Shaping a nanobody against an Arthrobacter Hpt domain protein

The target is an Hpt domain-containing protein from an unclassified Arthrobacter: MYRTNRSVLPLILSPQDRVPLIDQDTLMALADQLENPSAVKAFILDFIHVWDERFIRLADTVSRRDHAAAMEAVLSVRTSSMMVGAARLASLASALEESIQLNDPIKAADILPIVEACGIQTIRELALCSESVLG

The starting binder is a 119-residue nanobody: EVQLLESGGGLVQPGGSLRLSCAASGRTFSAILMAWFRQAPGKERELVSEILKRGSTAYADSVKGRFTISRDNSKNTLYLQMNSLKPEDTAVYYCNALVIGRGGASEYWGQGTLVTVSS

The predicted pose of the binder on its target:
């Protein structure tokens, strides 16, 4: 295995071009279902405000190899990401979930920094998107 | 209202180090996300590094291992420690802050500080 940063995990993660950071269709469907733009905005802002704590708990439980807590934490990331249309983050969370299920802590540790970076990128995009789309 | 002012740029030889600072002024600083961007001549502005309020960080691949982002909330200051500098790091470096309020997001930019890496 050659030594490169994030590119050493090509088998687990889709290329960025294949899974969008934010799925706009999901956001629009949520807006239609809730029939209230303010409710969608609140949903997105909650995701943004909780992300730091949610990621810290995920990283801590994975590094401590607390299997039950790590599963709970990664499912929380995946589910909340899906709800706000953060498709790439949800895809990364699914890959991490699989490594936890297979009891592969080395692979889980390799995926964590990719989730972290994607999470931060997602926060930036959701914040800017909530200003222009959901007004 | 937040005003961002970068400092610490200058001329340095390859392999050298610089430390950039970004001072925030105005009302109480509470950015959820701060970042450094850079723009080299003839290129588009690109993200270099970012840091969340509670310290989670991300870096562009091109600077990973050489640059360290940090923030001091008590001084309302963002830092970028740049080590092992290369000519391709030559750019204007911009401070960026995202502040989230009840009405949504506000994005703030500094005016930039020039970093030149040349022998």

The site is helical and draws on two stretches of the target, K41 to I56 and E116 to E131. It mixes hydrophobic side chains, such as I56, I120 and L128, with charged ones, such as D52, E116 and R124. Numbering runs sequentially along each chain and follows no antibody scheme.

Nothing here is measured; every structure and outcome is a prediction. Each variant is made from and compared with the working design, the best so far.

Binder S56, in the CDR2 loop, rests against target E116 and hydrogen-bonds to it. Where does S56->H stand relative to the starting design? Far behind, by prediction. No reliable pose emerges, so there are no new contacts to read. The histidine ring may be too bulky for a spot that suits serine's small hydroxyl.

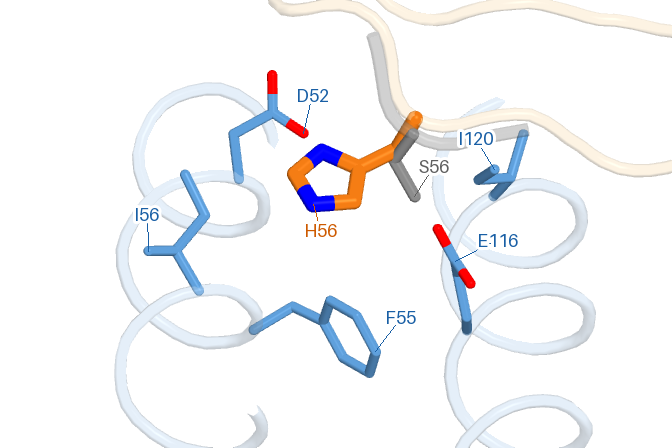
S56->H, with the old side chain gray, the new one orange, and target D52, F55, I56, E116 and I120 blue. Only one of the repeated predictions is pictured each time, with dashes for its possible hydrogen bonds; the text follows the consensus of the predictions, so the two can differ.

Binder L33, in CDR1, lies against target I120 and R124. How does L33->T affect predicted binding? Very negatively. The binder can no longer be placed with confidence. Threonine is shorter and more polar, and probably covers I120 and the hydrocarbon stem of R124 poorly.

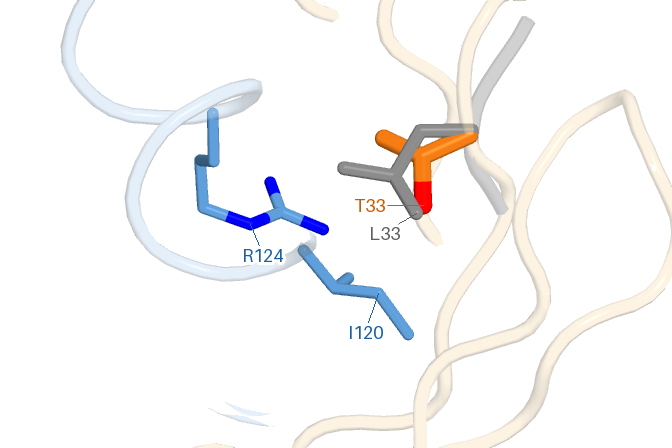
L33->T laid onto the earlier pose, beside target I120 and R124.

Would S56->A, removing the binder hydroxyl that bonds to target E116, strengthen the grip? No, it is predicted to weaken it. Alanine still touches E116, but the hydrogen bond disappears, as does the contact between binder L33 and target I120. Being small is apparently not enough here.

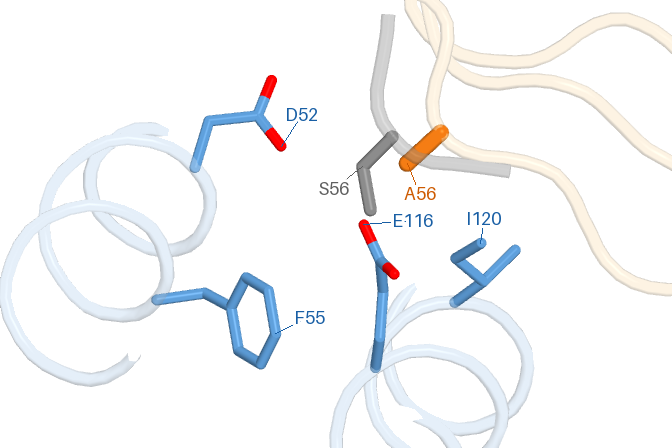
S56->A among target D52, F55, E116 and I120.

Binder E50 forms a salt bridge with target R124 and touches I120, while binder L52 leans on target D52 and I120. Do E50->G and L52->M together make a weaker or stronger partner? Weaker, the prediction suggests. Glycine only grazes I120, while methionine keeps leucine's partners. The pose shifts, adding some packing elsewhere but breaking binder S56's hydrogen bond. The missing salt bridge is a plausible cause, though neither substitution is tested alone.

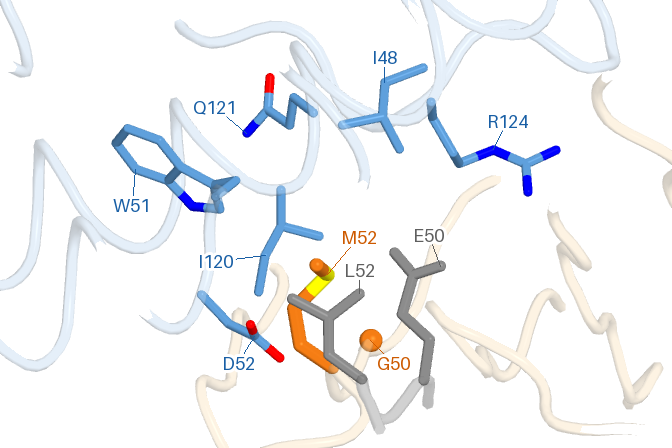
E50->G and L52->M near target W51, D52, I120 and R124.

Binder L33 covers target I120 and R124, and binder R54 lies along target D52 and I56. Is combining L33->N with R54->G harmful or helpful? Very harmful, as modelled, and no dependable pose is found. A polar amide on a hydrophobic patch could be responsible, as could the loss of a whole side chain at 54.

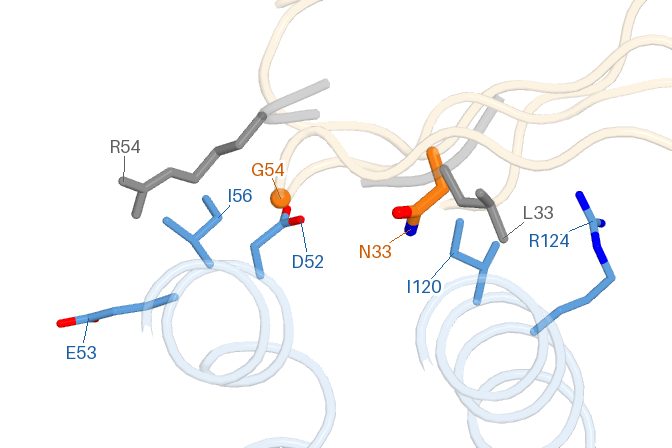
L33->N and R54->G laid onto the earlier pose, with target D52, I56, I120 and R124.

Binder L98, in CDR3, sits against target R124. Does L98->I strengthen, weaken or preserve binding? The computed estimate is that it strengthens it, and this becomes the working design. Isoleucine touches both R124 and target L128, although binder L33 loses contact with target I120. Moving the branch closer to the backbone seems to fit this hydrophobic surface better.

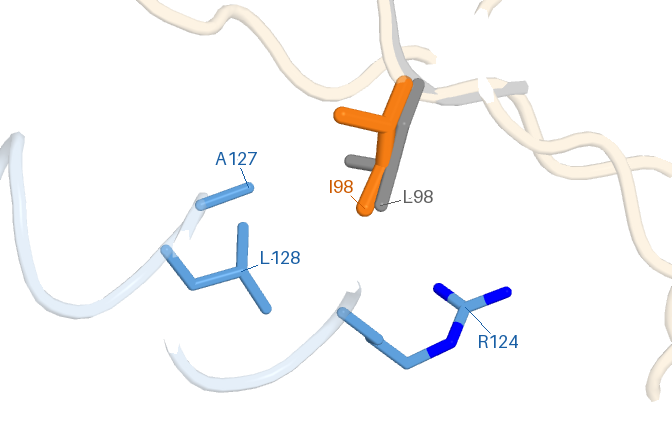
L98->I beside target R124, A127 and L128.

Binder N96 hydrogen-bonds to target R124. Where does N96->K stand against the working design? It is predicted to fall far behind, with no convincing pose. Lysine cannot accept a hydrogen bond as asparagine does, and its positive charge probably repels the arginine.

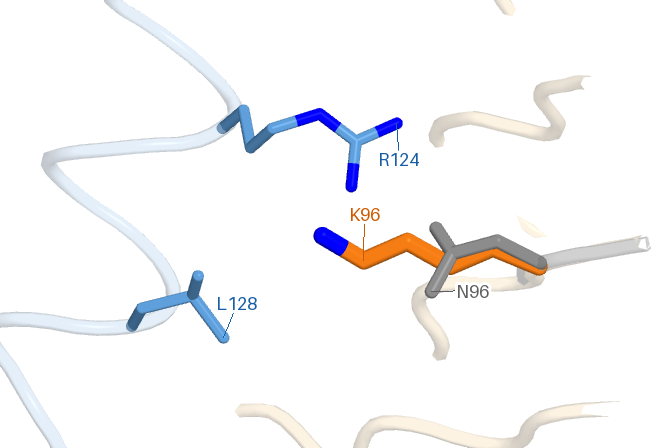
N96->K laid onto the earlier pose, near target R124 and L128.

What is the impact of R54->L, replacing the binder arginine that lies on target D52 and I56? Positive, by prediction, so it joins I98 in the working design. Leucine keeps both contacts and adds target E53, and binder positions 53 and 54 each gain a backbone hydrogen bond to D52. Arginine might look ideal beside two acids, but a compact hydrophobic side chain may let the loop settle closer.

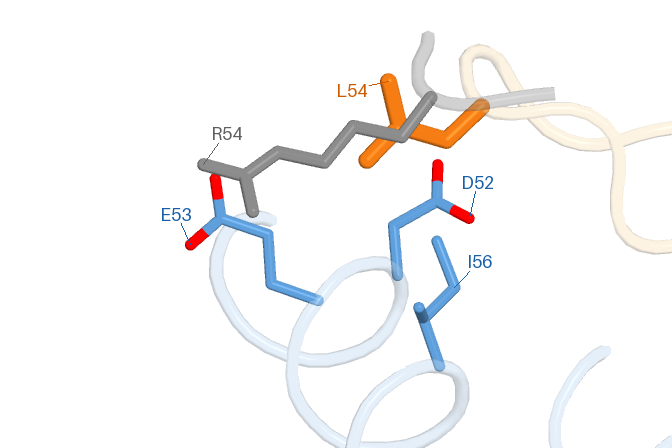
R54->L against target D52, E53 and I56.

Binder A105 touches target A127 and makes a backbone hydrogen bond to E131. Would A105->G tighten the grip? No, predicted binding stays roughly where it is, and alanine is kept. Glycine instead bonds to A127, backbone to backbone, while binder I98 loses a contact with that residue. The gains and losses may simply cancel.

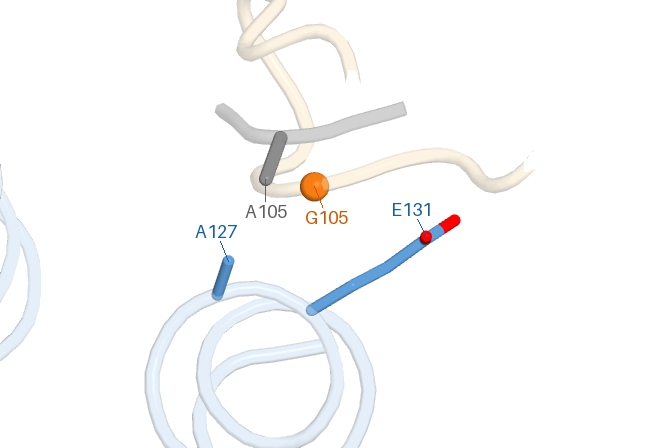
A105->G beside target A127 and E131.

Binder K53 makes a backbone hydrogen bond to target D52. Is the K53->R variant a weaker or stronger partner? Much weaker, as computed, and its pose is uncertain. The charge is unchanged and arginine could make the same backbone bond, so the contacts do not explain the drop.

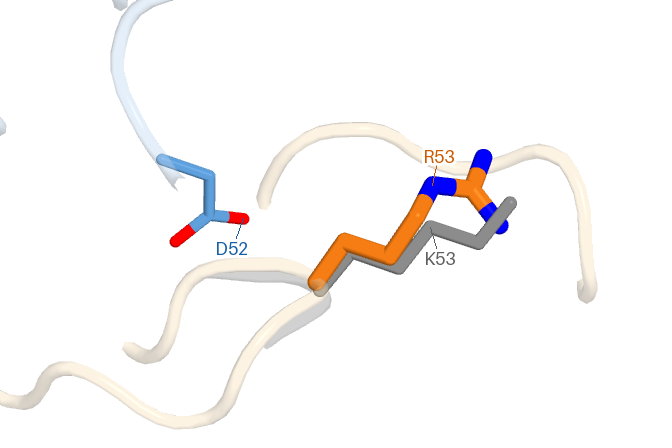
K53->R laid onto the earlier pose, next to target D52.

Binder L54 nestles against target D52, E53 and I56, with a backbone bond to D52. Is L54->Y harmful or helpful? Harmful, the prediction says. Tyrosine touches only D52, and the backbone bonds at binder positions 53 and 54 both vanish. The large ring likely stops the loop from seating closely.

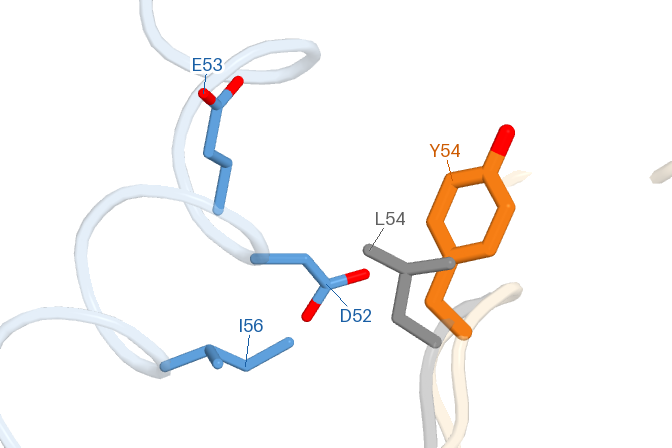
L54->Y with target D52, E53 and I56.

Binder G55 only brushes target D52. Is G55->T expected to strengthen, weaken or preserve binding? Weaken it, by this estimate. Threonine makes only glancing contact with target D52 and I56, while binder S56 picks up target I120. These contacts show no obvious penalty; perhaps the loop needs a backbone shape that glycine adopts more easily.

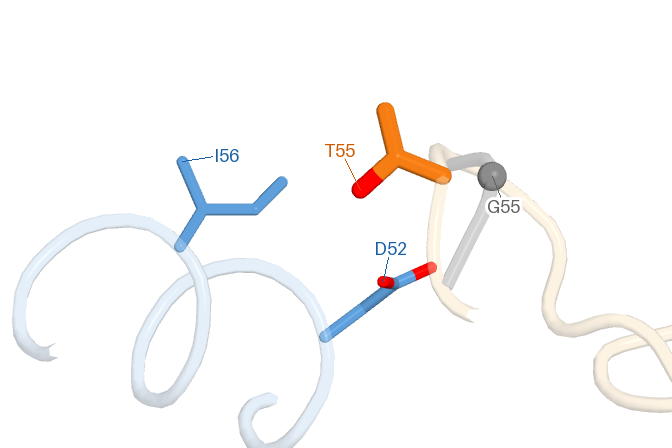
G55->T near target D52 and I56.

Where does K53->Q stand, with a neutral side chain on the binder residue that has a backbone bond to target D52? Far behind the working design, by prediction. No trustworthy pose results. Losing a positive charge near an acidic patch may matter, but charge cannot be the whole story, since arginine alone also fares badly.

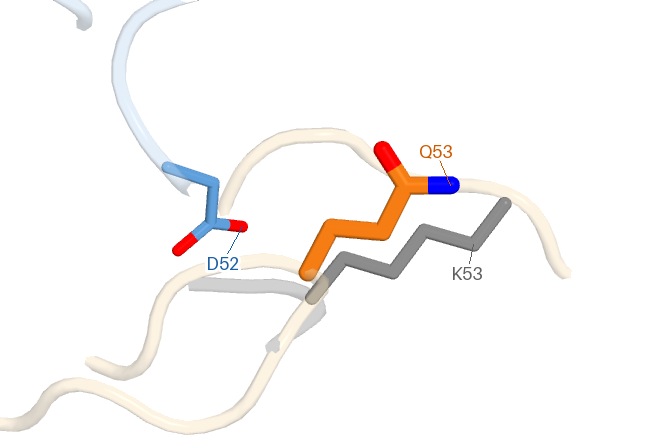
K53->Q laid onto the earlier pose, beside target D52.

Binder K53 has its backbone bond to target D52, whereas binder G101 has no lasting contact with the target. What is the impact of K53->R together with G101->D? Negligible, as modelled, so the working design stays. Arginine keeps the backbone bond, and aspartate finds no steady partner. Nothing in the contacts shows why this pair is tolerated when K53->R alone is not.

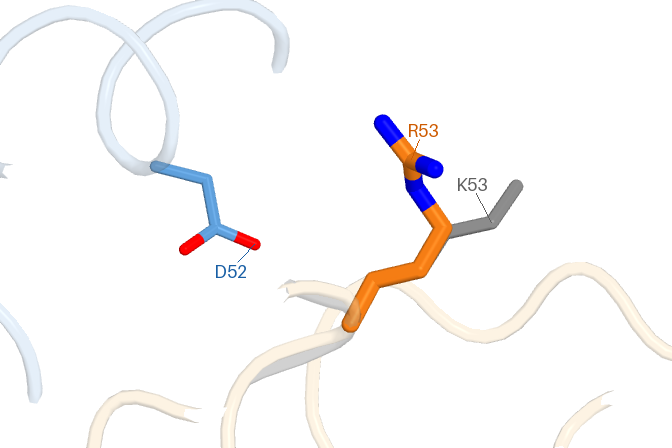
K53->R beside target D52.

Binder L52 presses on target D52 and I120. Would L52->Y strengthen the grip? No, the predicted grip is far weaker, and the binder has no well-defined placement. The space between these two parts of the target probably accommodates leucine but not a long, rigid ring.

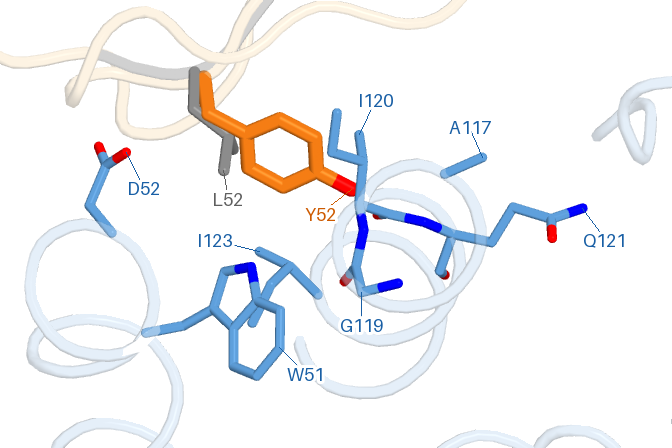
L52->Y laid onto the earlier pose, among target W51, D52, A117, I120 and I123.

Does S56->Y, replacing the binder serine bonded to target E116, make a weaker or stronger partner? A far weaker one, by prediction, with no credible pose. Tyrosine also has a hydroxyl, but holds it much farther out. Taken with histidine and alanine, this suggests that the position needs both small size and a hydrogen bond donor.

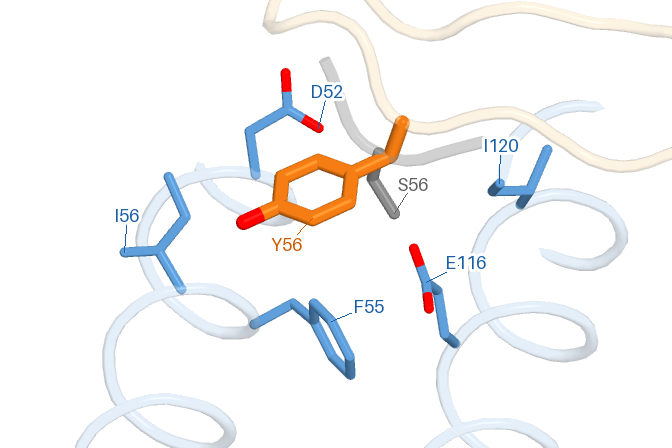
S56->Y among target D52, F55, I56, E116 and I120.

Binder K53 and A105 make backbone bonds to target D52 and E131 respectively, and A105 also touches target A127. Is K53->R with A105->G harmful or helpful? Very harmful, as computed. The binder moves: arginine forms a salt bridge with target D52, touches I56 and makes a backbone bond to E116, while glycine merely skims target I48. The new salt bridge apparently does not make up for leaving the earlier pose.

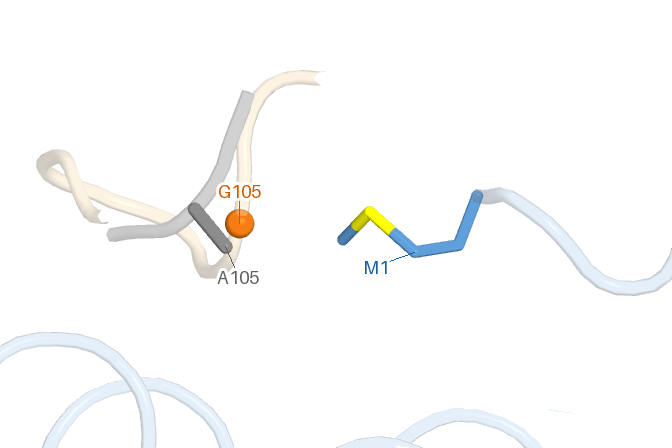
A105->G, with the old binder laid onto the new pose and target M1 drawn.

Binder F29 has no consistent target contact, and binder T57 makes a backbone hydrogen bond to target E116. Do F29->S and T57->S together strengthen, weaken or preserve binding? They are predicted to strengthen it, and both are kept. S29 still has no steady partner and S57 makes the same bond, so the contacts leave the gain unexplained, and neither substitution can be credited alone.

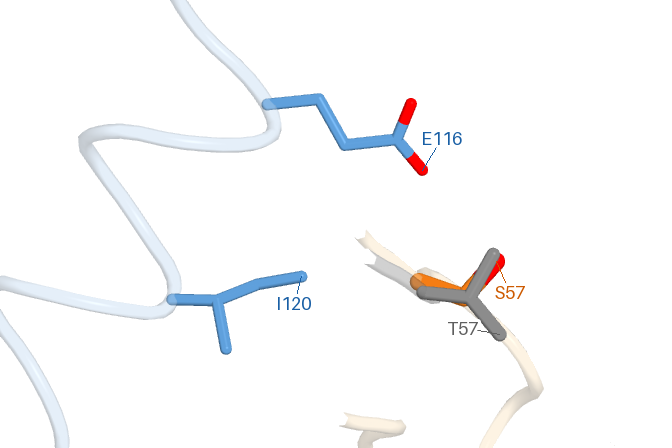
T57->S near target E116 and I120.

The best design carries F29->S, R54->L, T57->S and L98->I. It is predicted to be a far better binder than the start, and its interface is modelled with confidence.

Its sequence is: EVQLLESGGGLVQPGGSLRLSCAASGRTSSAILMAWFRQAPGKERELVSEILKLGSSAYADSVKGRFTISRDNSKNTLYLQMNSLKPEDTAVYYCNAIVIGRGGASEYWGQGTLVTVSS

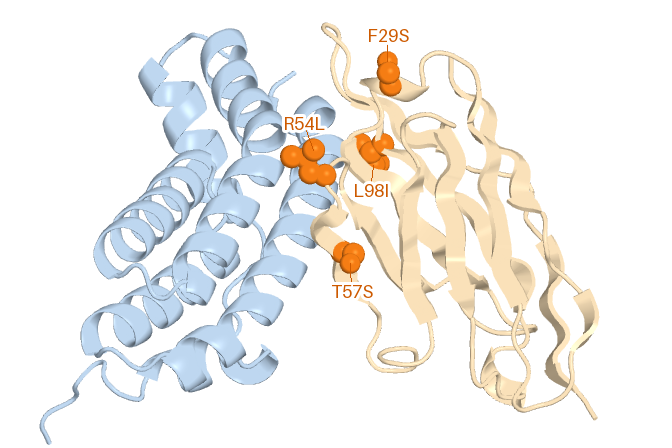
The final complex, with the target pale blue, the binder pale orange and the side chains that differ from the start as orange spheres.

The predictions favor a binder that surrounds target R124 and its neighbor I120. Binder E50 and E107 supply salt bridges to the arginine and N96 a hydrogen bond, while L33, F37 and L52 give this patch hydrophobic cover. Toward the edges, medium-sized aliphatic side chains do well: leucine at binder 54 against target D52, E53 and I56, and isoleucine at binder 98 against target L128.

In CDR2, they favor a close fit, with backbone bonds to target D52 and E116, lysine at binder 53, glycine at 55 and a small hydroxyl at 56. Serines at 29 and 57 are favored as a pair, and 105 accepts glycine as a lone change. They argue against aromatic rings at binder 52, 54 and 56, short polar residues at 33, and a positive charge at 96. Even a conservative change at 53 calls for caution, since its predicted effect varies with the substitutions that accompany it.